The binder covers a largely helical surface of putative odorant binding protein 4 from Pyraloidea moths, where aliphatic and aromatic side chains lie among several charged ones. The binder itself is a three-helix minibinder of 94 residues.

Target sequence: MRYLVQAQTGDEVKQKYLKIIMECLKENPVAPAEIEQMKSGKIPESEQPKCLLACAYRKSGMMDSAGKLSIDGVKQVSQRYFANNPEKLKKSEEFIEACKSVNDEAVSDGDKGCERAALIFKCTVEKAPGFDLI

Starting binder: DDIEKLFPEVTPLVAAFFLINFFFGKFDPEEDKILDEIIDHLKEVQKYLEEAKKLKKEGDEEEYEKVYKKMIDRMEIIYDIMMKALEEDDDDDQ

Structure prediction before any mutation:
């Protein structure tokens, strides 16, 4: 009887992303100091935090199988989570435009996506002082 | 009794809590303080883990069990903090 209205609760959205992140952490474990660095907006030097981000971006639809930022995927995620907030939707589109050039940068890990995920994270920290995406 | 496997399980929950706040755009100063506290507890867990590894190699079973219990108690504190923070964030019934 917990099945009353499916499309509306932020709890279901948060639980989905929590599950995705926990699955990715099993394959890409990170140390406490690396969590602290990421909280401060920095990417640690080791591979595992970068691959954690790539895993999370892929499972959420924001990174494609070639390891590139999925512009359509990010738009779909934004539309799902900001459906009733046109201001945040507009800001998310501006953010996407500001960061889509990460797909043009050279990486050395091919389709793995870990290096590009770090570029996406770095761009997010630099370009999204718009805290309204929270 | 793989203590290293136990430590990775707590770290993922902390990272998940951080990433949920990042993805959902919640810049609540109270949650930032909670995350900093959780990270400090995790650093203590890491210290206990290294001490437990040393005691296990030395064969000091009694001290190993004491350090193991301290580590587990700290992990339960971290888990409780995270679950309470997630429940409060989800409680929209007014």
């Amino acid at each position: 009887m917990r099945y009353l209205v499916q499309a509306q609760t932020g709890d279901e959205v948060k639980q989905k992303y929590l599950k995705i992140i926990m699955e990715c952490l099993k394959e890409n474990p990170v140390a406490p100091a690396e969590i602290e660095q990421m909280k401060s907006g920095k990417i640690p030097e080791s591979e595992q935090p970068k691959c954690l981000l790539a895993c999370a971006y892929r499972k959420s639809g924001m990174m494609d199988s070639a390891g590139k930022l999925s512009i359509d995927g990010v738009k779909q995620v934004s539309q799902r989570y900001f459906a009733n907030n046109p201001e945040k939707l507009k800001k998310s589109e501006e953010f996407i435009e500001a960061c889509k050039s990460v797909n043009d940068e050279a990486v050395s890990d091919g389709d793995k996506g870990c290096e590009r995920a770090a570029l996406i994270f770095k761009c997010t920290v630099e370009k999204a002082p718009g805290f309204d995406l929270i | 009794d793989d203590i290293e496997k136990l430590f990775p399980e707590v770290t993922p929950l902390v990272a998940a809590f951080f990433l949920i706040n990042f993805f959902f755009g919640k810049f609540d100063p109270e949650e930032d303080k909670i995350l900093d506290e959780i990270i400090d507890h995790l650093k203590e867990v890491q210290k206990y883990l290294e001490e437990a590894k040393k005691l296990k190699k030395e064969g000091d079973e009694e001290e190993y069990e004491k350090v193991y219990k301290k580590m587990i108690d700290r992990m339960e504190i971290i888990y409780d903090i995270m679950m309470k923070a997630l429940e409060e964030d989800d409680d929209d019934d007014q």

Every structure here is a model, and whether a mutation strengthens, weakens or maintains binding is computed, not measured. Mutations are always in the binder, and the residues they contact belong to the target. Each design is made from, and compared with, the best design so far.

## Design 1: Ala15Lys and Phe27Met

Ala15, in the binder's first helix, packs against the target's Leu25 and Ile35, while loop residue Phe27 has no lasting contact. Carrying Ala15Lys and Phe27Met, the binder is predicted to bind less readily. No reliable pose emerges. A long, charged lysine probably fits poorly between two hydrophobic side chains.

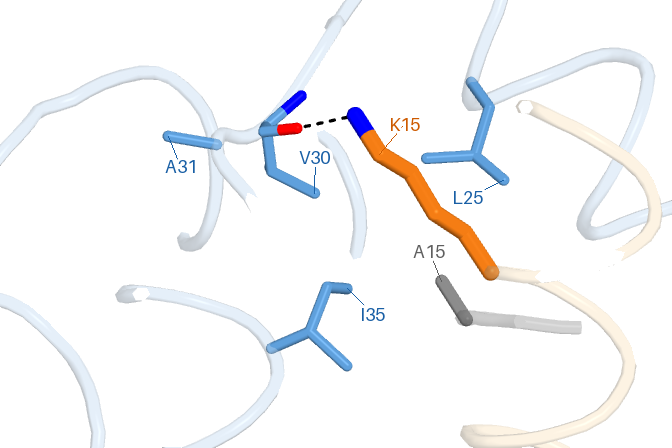
Ala15Lys near the target's Leu25 and Ile35, with the old side chain gray, the new one orange and target residues blue. The close-ups each come from a single predicted structure, whose polar contacts are dashed; some don't hold up in repeat predictions, and the text doesn't count them.

## Design 2: Phe18Tyr and Lys26Leu

Phe18 rests on the target's Met38 and Lys39; Lys26, in a loop, has no regular partner. When it comes to Phe18Tyr with Lys26Leu, predicted binding gets worse. The model cannot place the binder with confidence. Tyrosine adds only a hydroxyl, but burying one without a hydrogen-bond partner can be costly.

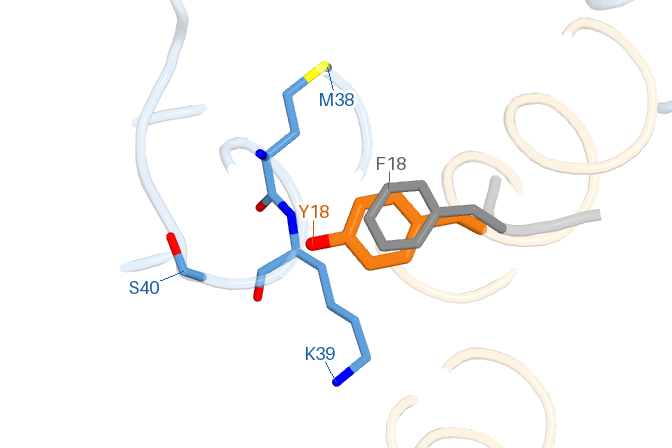
Phe18Tyr beside the target's Met38 and Lys39.

## Design 3: Phe7Trp and Phe22Gln

Phe7 lies against the target's Pro32, and Phe22 against its Phe121 and Thr124. Phe7Trp and Phe22Gln render the binder less potent in the prediction, with an uncertain pose. Glutamine gives up aromatic packing and tryptophan demands more room, so either could be responsible.

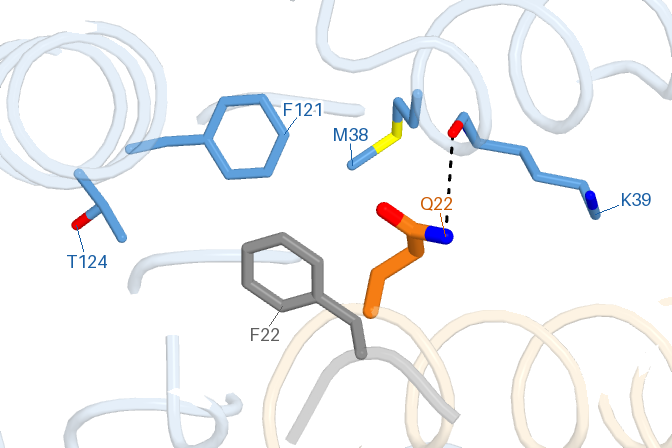
Phe22Gln with the target's Phe121 and Thr124.

## Design 4: Thr11Trp and Ala15Trp

Thr11 grazes the target's Val30 and Ile35, one helical turn from Ala15 and its contacts with Leu25 and Ile35. Given Thr11Trp and Ala15Trp, the binder is expected to bind less readily, and it finds no dependable pose. Both lysine and tryptophan at position 15 now accompany a loss, suggesting that space there is tight.

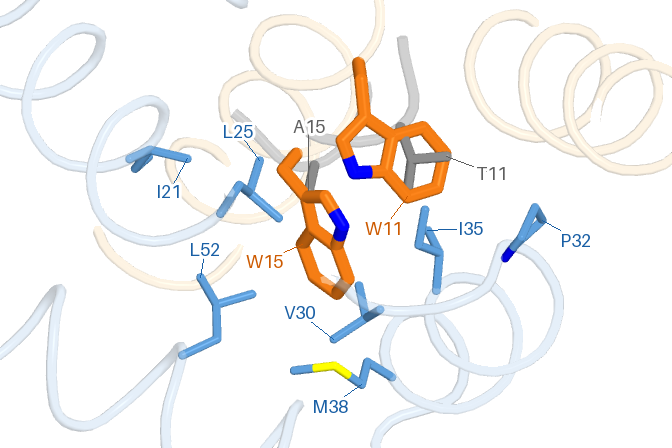
Thr11Trp and Ala15Trp near the target's Leu25, Val30 and Ile35.

## Design 5: Leu19Ala and Gly25Ala

Leu19 packs against the target's Ile21 and Leu52, and loop residue Gly25 brushes its Ile134. With Leu19Ala and Gly25Ala, modelled binding gets worse and the placement is unreliable. Shortening the leucine may leave a cavity, while replacing glycine may strain the turn.

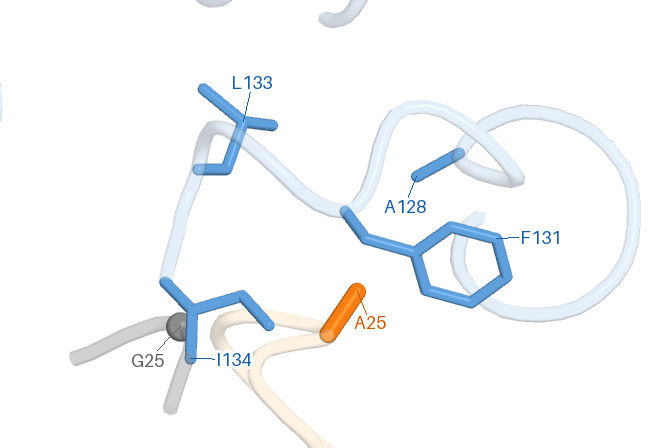
Gly25Ala, laid onto the earlier pose, near the target's Leu133 and Ile134.

## Design 6: Asp36Gln and Gln46Glu

In the binder's second helix, Asp36 forms a salt bridge with the target's Lys39, and Gln46 just reaches its Pro32. Asp36Gln and Gln46Glu make the binder more potent in the prediction, and both are carried forward.

Gln36 hydrogen-bonds to the target's Glu36 and Lys39, and Glu46 packs on Pro32. A neutral amide can pair with both an acid and a base, which may suit this spot better than aspartate does. The binder's Phe18, Ile20 and Phe23 also gain contacts, although its Asp32 loses a salt bridge to Lys39.

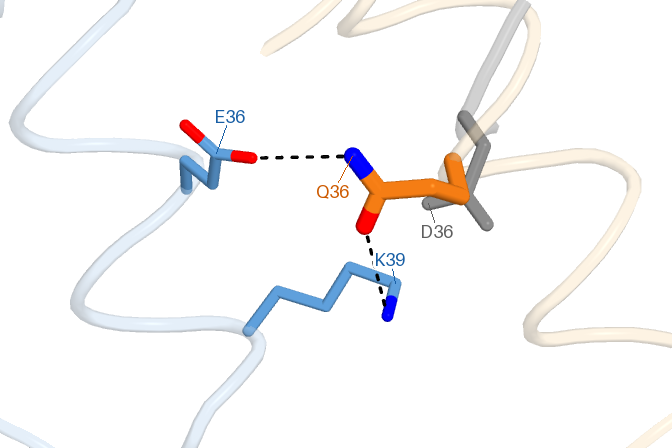
Asp36Gln with the target's Glu36 and Lys39.

## Design 7: Phe7Val, Phe18Tyr and Gln36Lys

Phe7 covers the target's Pro32, Phe18 meets Met38, Lys39 and Phe121, and Gln36 links Glu36 and Lys39. Bearing Phe7Val, Phe18Tyr and Gln36Lys, the binder is predicted to bind far less readily, with no trustworthy pose. Tyr18 is again a suspect, but valine also offers less surface, and the new lysine may be repelled by the target's Lys39.

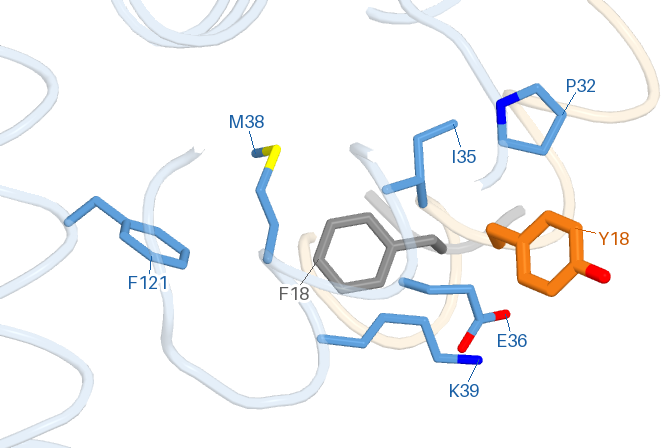
Phe18Tyr among the target's Met38, Lys39 and Phe121.

## Design 8: Phe27Tyr and Ile39Tyr

Phe27 lightly touches the target's Val125, while Ile39 lies across its Ile35, Glu36 and Lys39. For Phe27Tyr with Ile39Tyr, computed binding gets much worse. The docking is uncertain, perhaps because a ring at position 39 pushes the two helices apart.

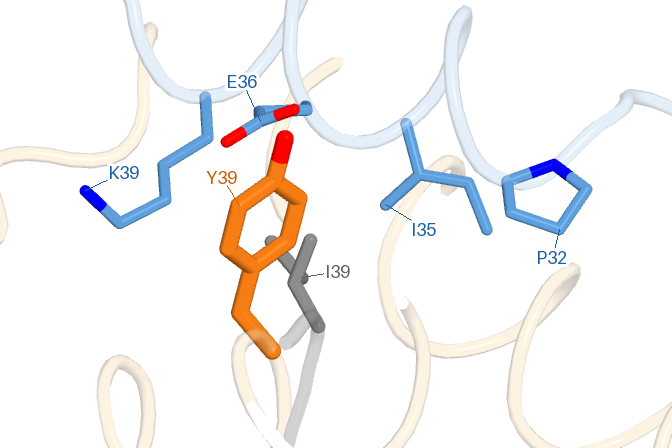
Ile39Tyr, laid onto the earlier pose, by the target's Ile35, Glu36 and Lys39.

## Design 9: Ala16Met and Leu35Asp

Ala16 skims the target's Leu18, Ile21, Met22 and Leu25, and Leu35 leans on its Lys39. Ala16Met and Leu35Asp leave the binder far less potent in the model, without a credible pose. Aspartate might seem a natural partner for lysine, but leucine probably serves to cover the lysine's hydrocarbon stem. Methionine may also crowd its neighbours.

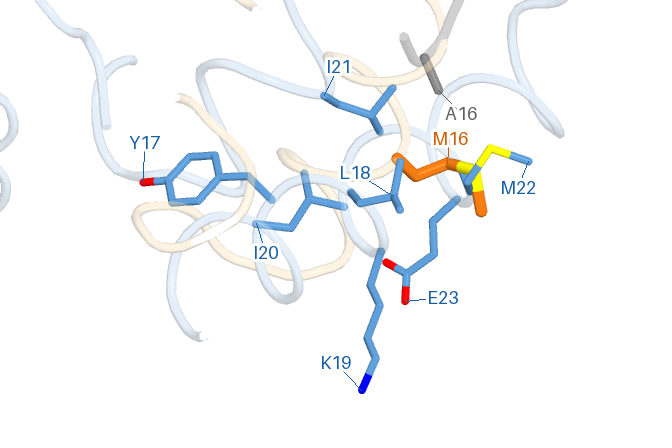
Ala16Met, laid onto the earlier pose, near the target's Leu18, Ile21 and Met22.

## Design 10: Ile39Phe and Leu42Lys

Ile39 contacts the target's Ile35, Glu36 and Lys39, and Leu42 rests on its Pro32. With Ile39Phe and Leu42Lys, the binder is expected to bind much less readily. Its position is again unresolved. A second aromatic at position 39 supports the crowding idea, though lysine also brings charge to a nonpolar contact.

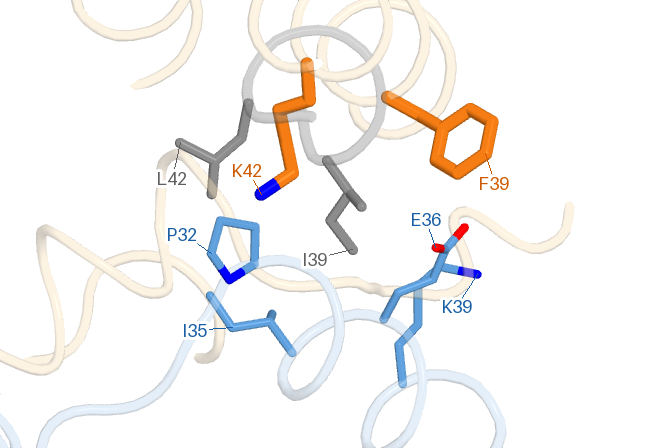
Ile39Phe and Leu42Lys, laid onto the earlier pose, by the target's Pro32 and Ile35.

## Design 11: Leu35Pro and Gln94Ala

Leu35 packs against the target's Lys39, whereas the terminal Gln94 makes no consistent contact. When it comes to Leu35Pro and Gln94Ala, predicted binding falls sharply and no clear pose remains. Like aspartate, proline removes leucine's cover over Lys39, and it may also distort the second helix.

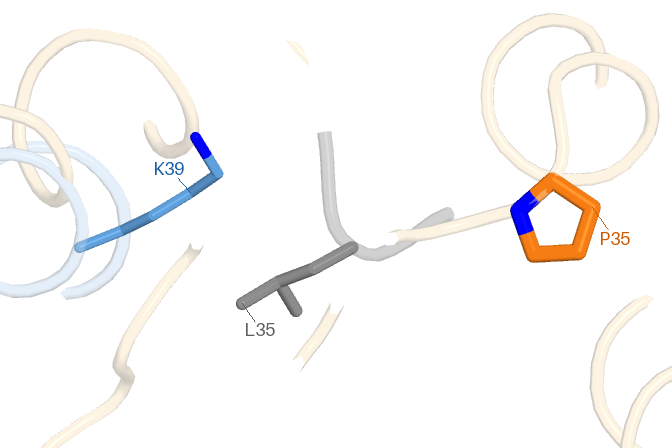
Leu35Pro, laid onto the earlier pose, beside the target's Lys39.

## Design 12: Phe18Met, Phe23Trp and Leu42Ser

Phe18 touches the target's Met38, Lys39 and Phe121, and Leu42 its Pro32. Phe23 nestles among Ile21, Ala56, Tyr57, Leu133 and Ile134, making backbone hydrogen bonds to the last two. Phe18Met, Phe23Trp and Leu42Ser render the binder less potent in the prediction.

The pose shifts. Trp23 now meets Met62 and Phe95, Met18 meets Ile35 and Met38, and Ser42 stays on Pro32. The larger ring may not fit the original pocket, and new salt bridges to the target's Lys14 and Lys39 apparently do not compensate.

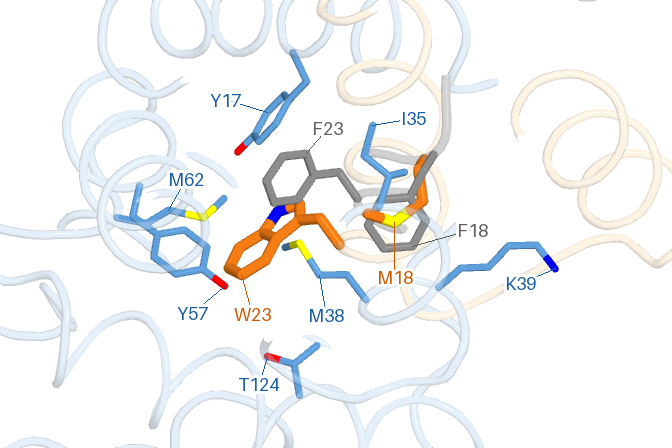
Phe23Trp and Phe18Met with the target's Ile35, Met38, Tyr57 and Met62.

## Design 13: Thr11Phe and Pro12Ile

Thr11 sits on the target's Pro32, and Pro12 on its Leu25. Carrying Thr11Phe and Pro12Ile, the binder is predicted to bind far less readily and cannot be placed reliably. As in design 4, added bulk on this stretch may keep the helix from seating.

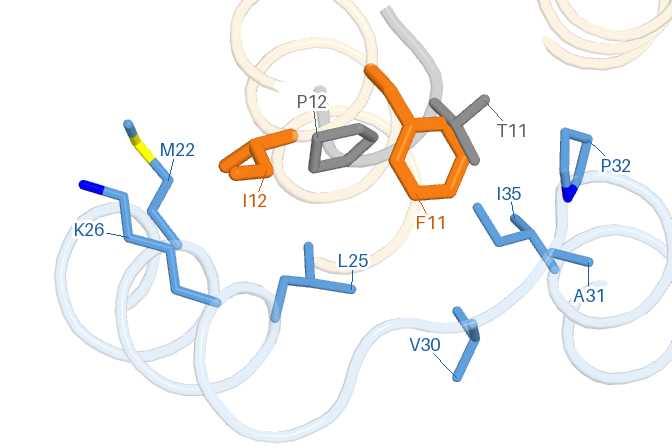
Thr11Phe and Pro12Ile near the target's Leu25 and Pro32.

## Design 14: Leu13Gln, Ile20Leu and Ile72Phe

Leu13 packs against the target's Met22, and Ile20 against its Lys14 and Tyr17; Ile72, in the third helix, has no stable target contact. With Leu13Gln, Ile20Leu and Ile72Phe, computed binding gets better, and all three are kept.

Gln13 retains Met22, adds Tyr3 and Leu4, and hydrogen-bonds to the backbone of Leu4. Leu20 additionally reaches Ile21. Phe72 stays off the target, but the nearby Met75 of the binder gains a contact with Met1. Securing the target's N-terminal segment plausibly helps, although no mutation is tested alone.

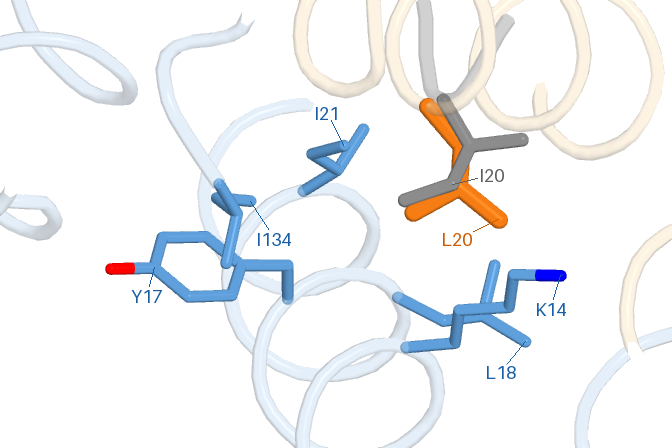
Ile20Leu with the target's Lys14, Tyr17 and Ile21.

## Design 15: Pro29Ser, Asp80Phe and Asp90Glu

Pro29 touches the target's Ser40, and Asp80 pairs with its Arg2. Asp90 hydrogen-bonds to Thr9 and the Gly10 backbone and forms a salt bridge with Lys14, close to the like-charged Asp11. Pro29Ser, Asp80Phe and Asp90Glu leave predicted potency about the same, and are not retained.

Ser29 and Phe80 lose their contacts. Glu90 keeps its packing on Thr9 and its bond to Gly10, while the binder's Asp89 takes over Lys14. These peripheral contacts may be dispensable, or their loss may be offset by less repulsion from Asp11.

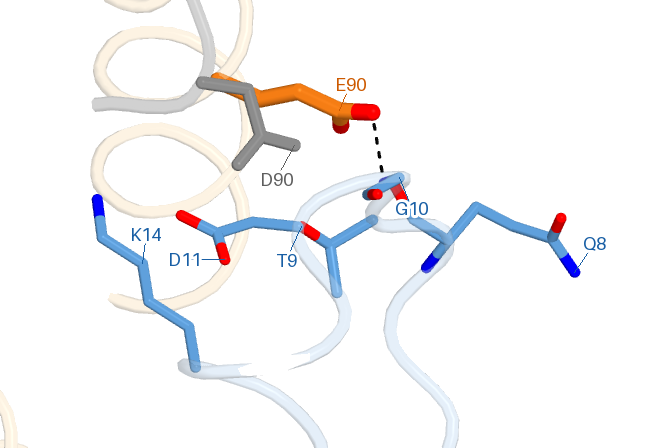
Asp90Glu near the target's Thr9, Gly10, Asp11 and Lys14.

## Design 16: Pro12Ala and Asp32Asn

Pro12 packs against the target's Leu25, and loop residue Asp32 only grazes its Lys39. Given Pro12Ala and Asp32Asn, the binder is predicted to bind more readily, and this becomes the best design so far.

Both new residues keep the old contacts, and the binder's Glu46 leaves Pro32, so contacts do not explain the gain. Alanine may favor the helix more than proline does, without the bulk of the isoleucine in design 13.

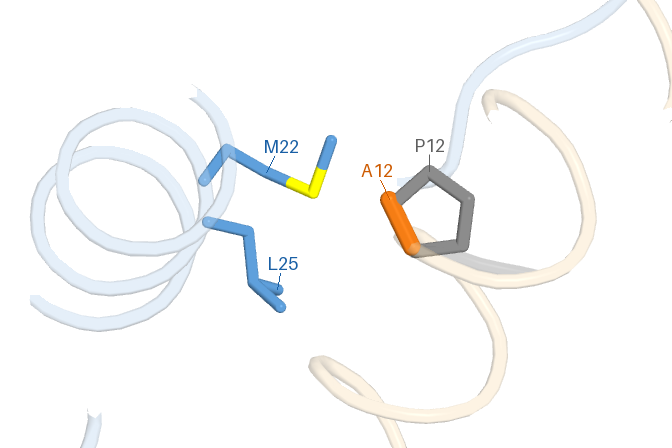
Pro12Ala beside the target's Met22 and Leu25.

## Design 17: Ala16Ile, Phe22Tyr and Gln36Trp

Ala16 touches the target's Met22, Phe22 rests on Phe121 and Thr124, and Gln36 hydrogen-bonds to Glu36 and Lys39. For Ala16Ile, Phe22Tyr and Gln36Trp together, modelled binding gets worse.

Yet Ile16 adds Leu4, Ile21 and Leu25, and Tyr22 hydrogen-bonds to Tyr57 and Thr124. Trp36 packs on Glu36, Lys39 and Ser40 but loses glutamine's hydrogen bonds, and the binder's Ala12 leaves Leu25. Those losses may outweigh the gains: more contact need not mean a better fit.

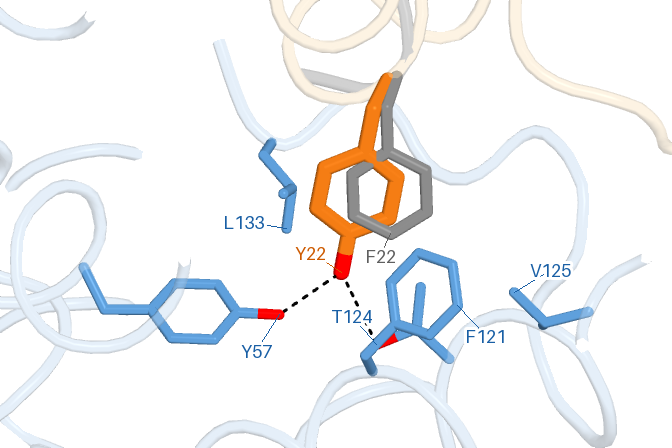
Phe22Tyr among the target's Tyr57, Phe121 and Thr124.

## Design 18: Phe24Ile and Leu86Glu

Phe24 packs against the target's Val13, Lys14 and Ile134, while Leu86 brushes its Leu4, Ala7 and Lys14. Phe24Ile and Leu86Glu make the binder neither clearly more nor less potent in the prediction, and are set aside. Ile24 keeps only Ile134, while Glu86 packs on Ala7 and forms a salt bridge with Lys14. The new charge pair may balance the lost packing.

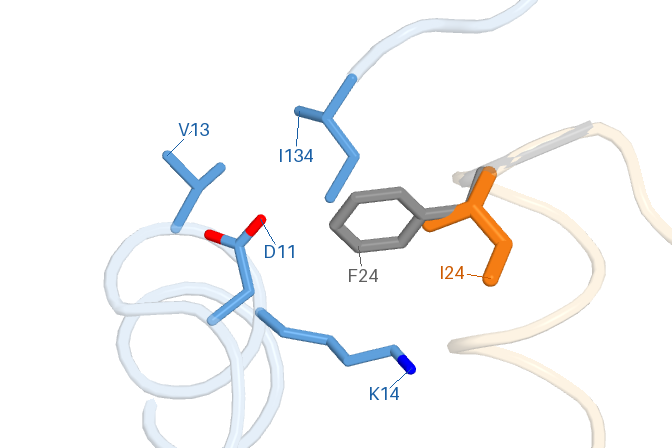
Phe24Ile near the target's Val13, Lys14 and Ile134.

## Design 19: Leu86Gln and Asp89Leu

Leu86 lightly contacts the target's Leu4, Ala7 and Lys14, and Asp89 only just reaches Lys14. Bearing Leu86Gln and Asp89Leu, the binder is expected to bind much as before, so neither is kept. Gln86 packs on Thr9, and Leu89 remains marginal. This end of the third helix seems tolerant of different chemistries.

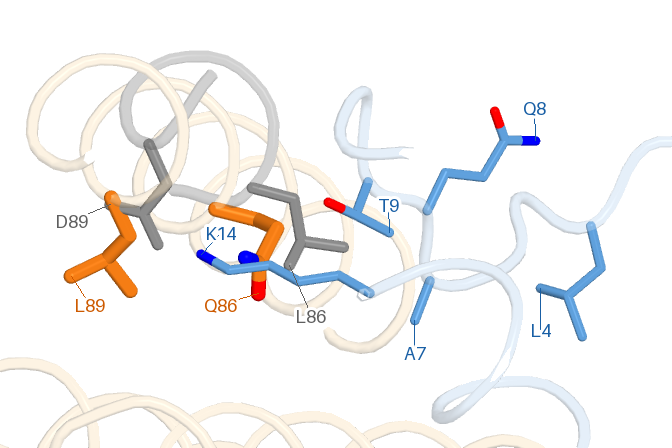
Leu86Gln and Asp89Leu near the target's Thr9 and Lys14.

## What the target wants

Design 16 is the best overall, with a confidently modelled interface and predicted binding far better than at the start. It carries Pro12Ala, Leu13Gln, Ile20Leu, Asp32Asn, Asp36Gln, Gln46Glu and Ile72Phe.

Final binder: DDIEKLFPEVTAQVAAFFLLNFFFGKFDPEENKILQEIIDHLKEVEKYLEEAKKLKKEGDEEEYEKVYKKMFDRMEIIYDIMMKALEEDDDDDQ

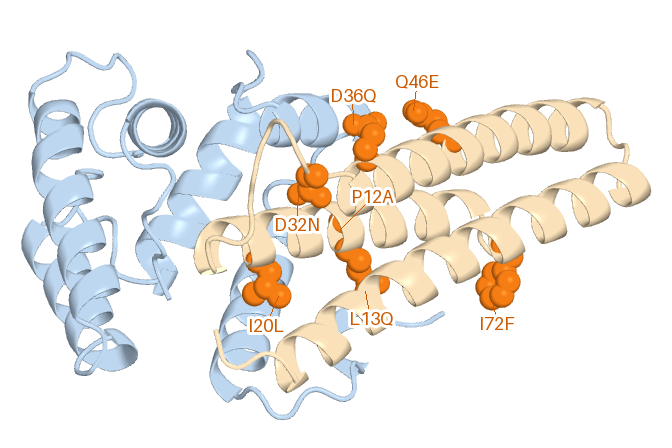
The final complex, with the target pale blue, the binder pale orange and side chains that differ from the start as orange spheres.

Because the mutations come in groups, the preferences at single positions are inferences. The predictions favor a closely fitted, largely hydrophobic first helix. Small residues suit positions 11, 12, 15 and 16, along the target's Met22, Leu25, Pro32 and Ile35. Leu19 covers the target's Ile21 and Leu52, while phenylalanines at 18, 22 and 23 engage the region around its Met38, Phe121 and Tyr57. The binder's Phe7, Leu35, Ile39 and Leu42 add nonpolar cover over the target's Pro32, Ile35 and Lys39.

At the edges, the predictions favor glutamine at 13, bonding to the target's N-terminal backbone, and at 36, between its Glu36 and Lys39. Binder positions 24, 29, 80, 86, 89 and 90 appear more forgiving. The changes to avoid are added bulk at the small positions, rings at 39, aspartate or proline at 35, and swaps of the central phenylalanines, even for similar aromatics.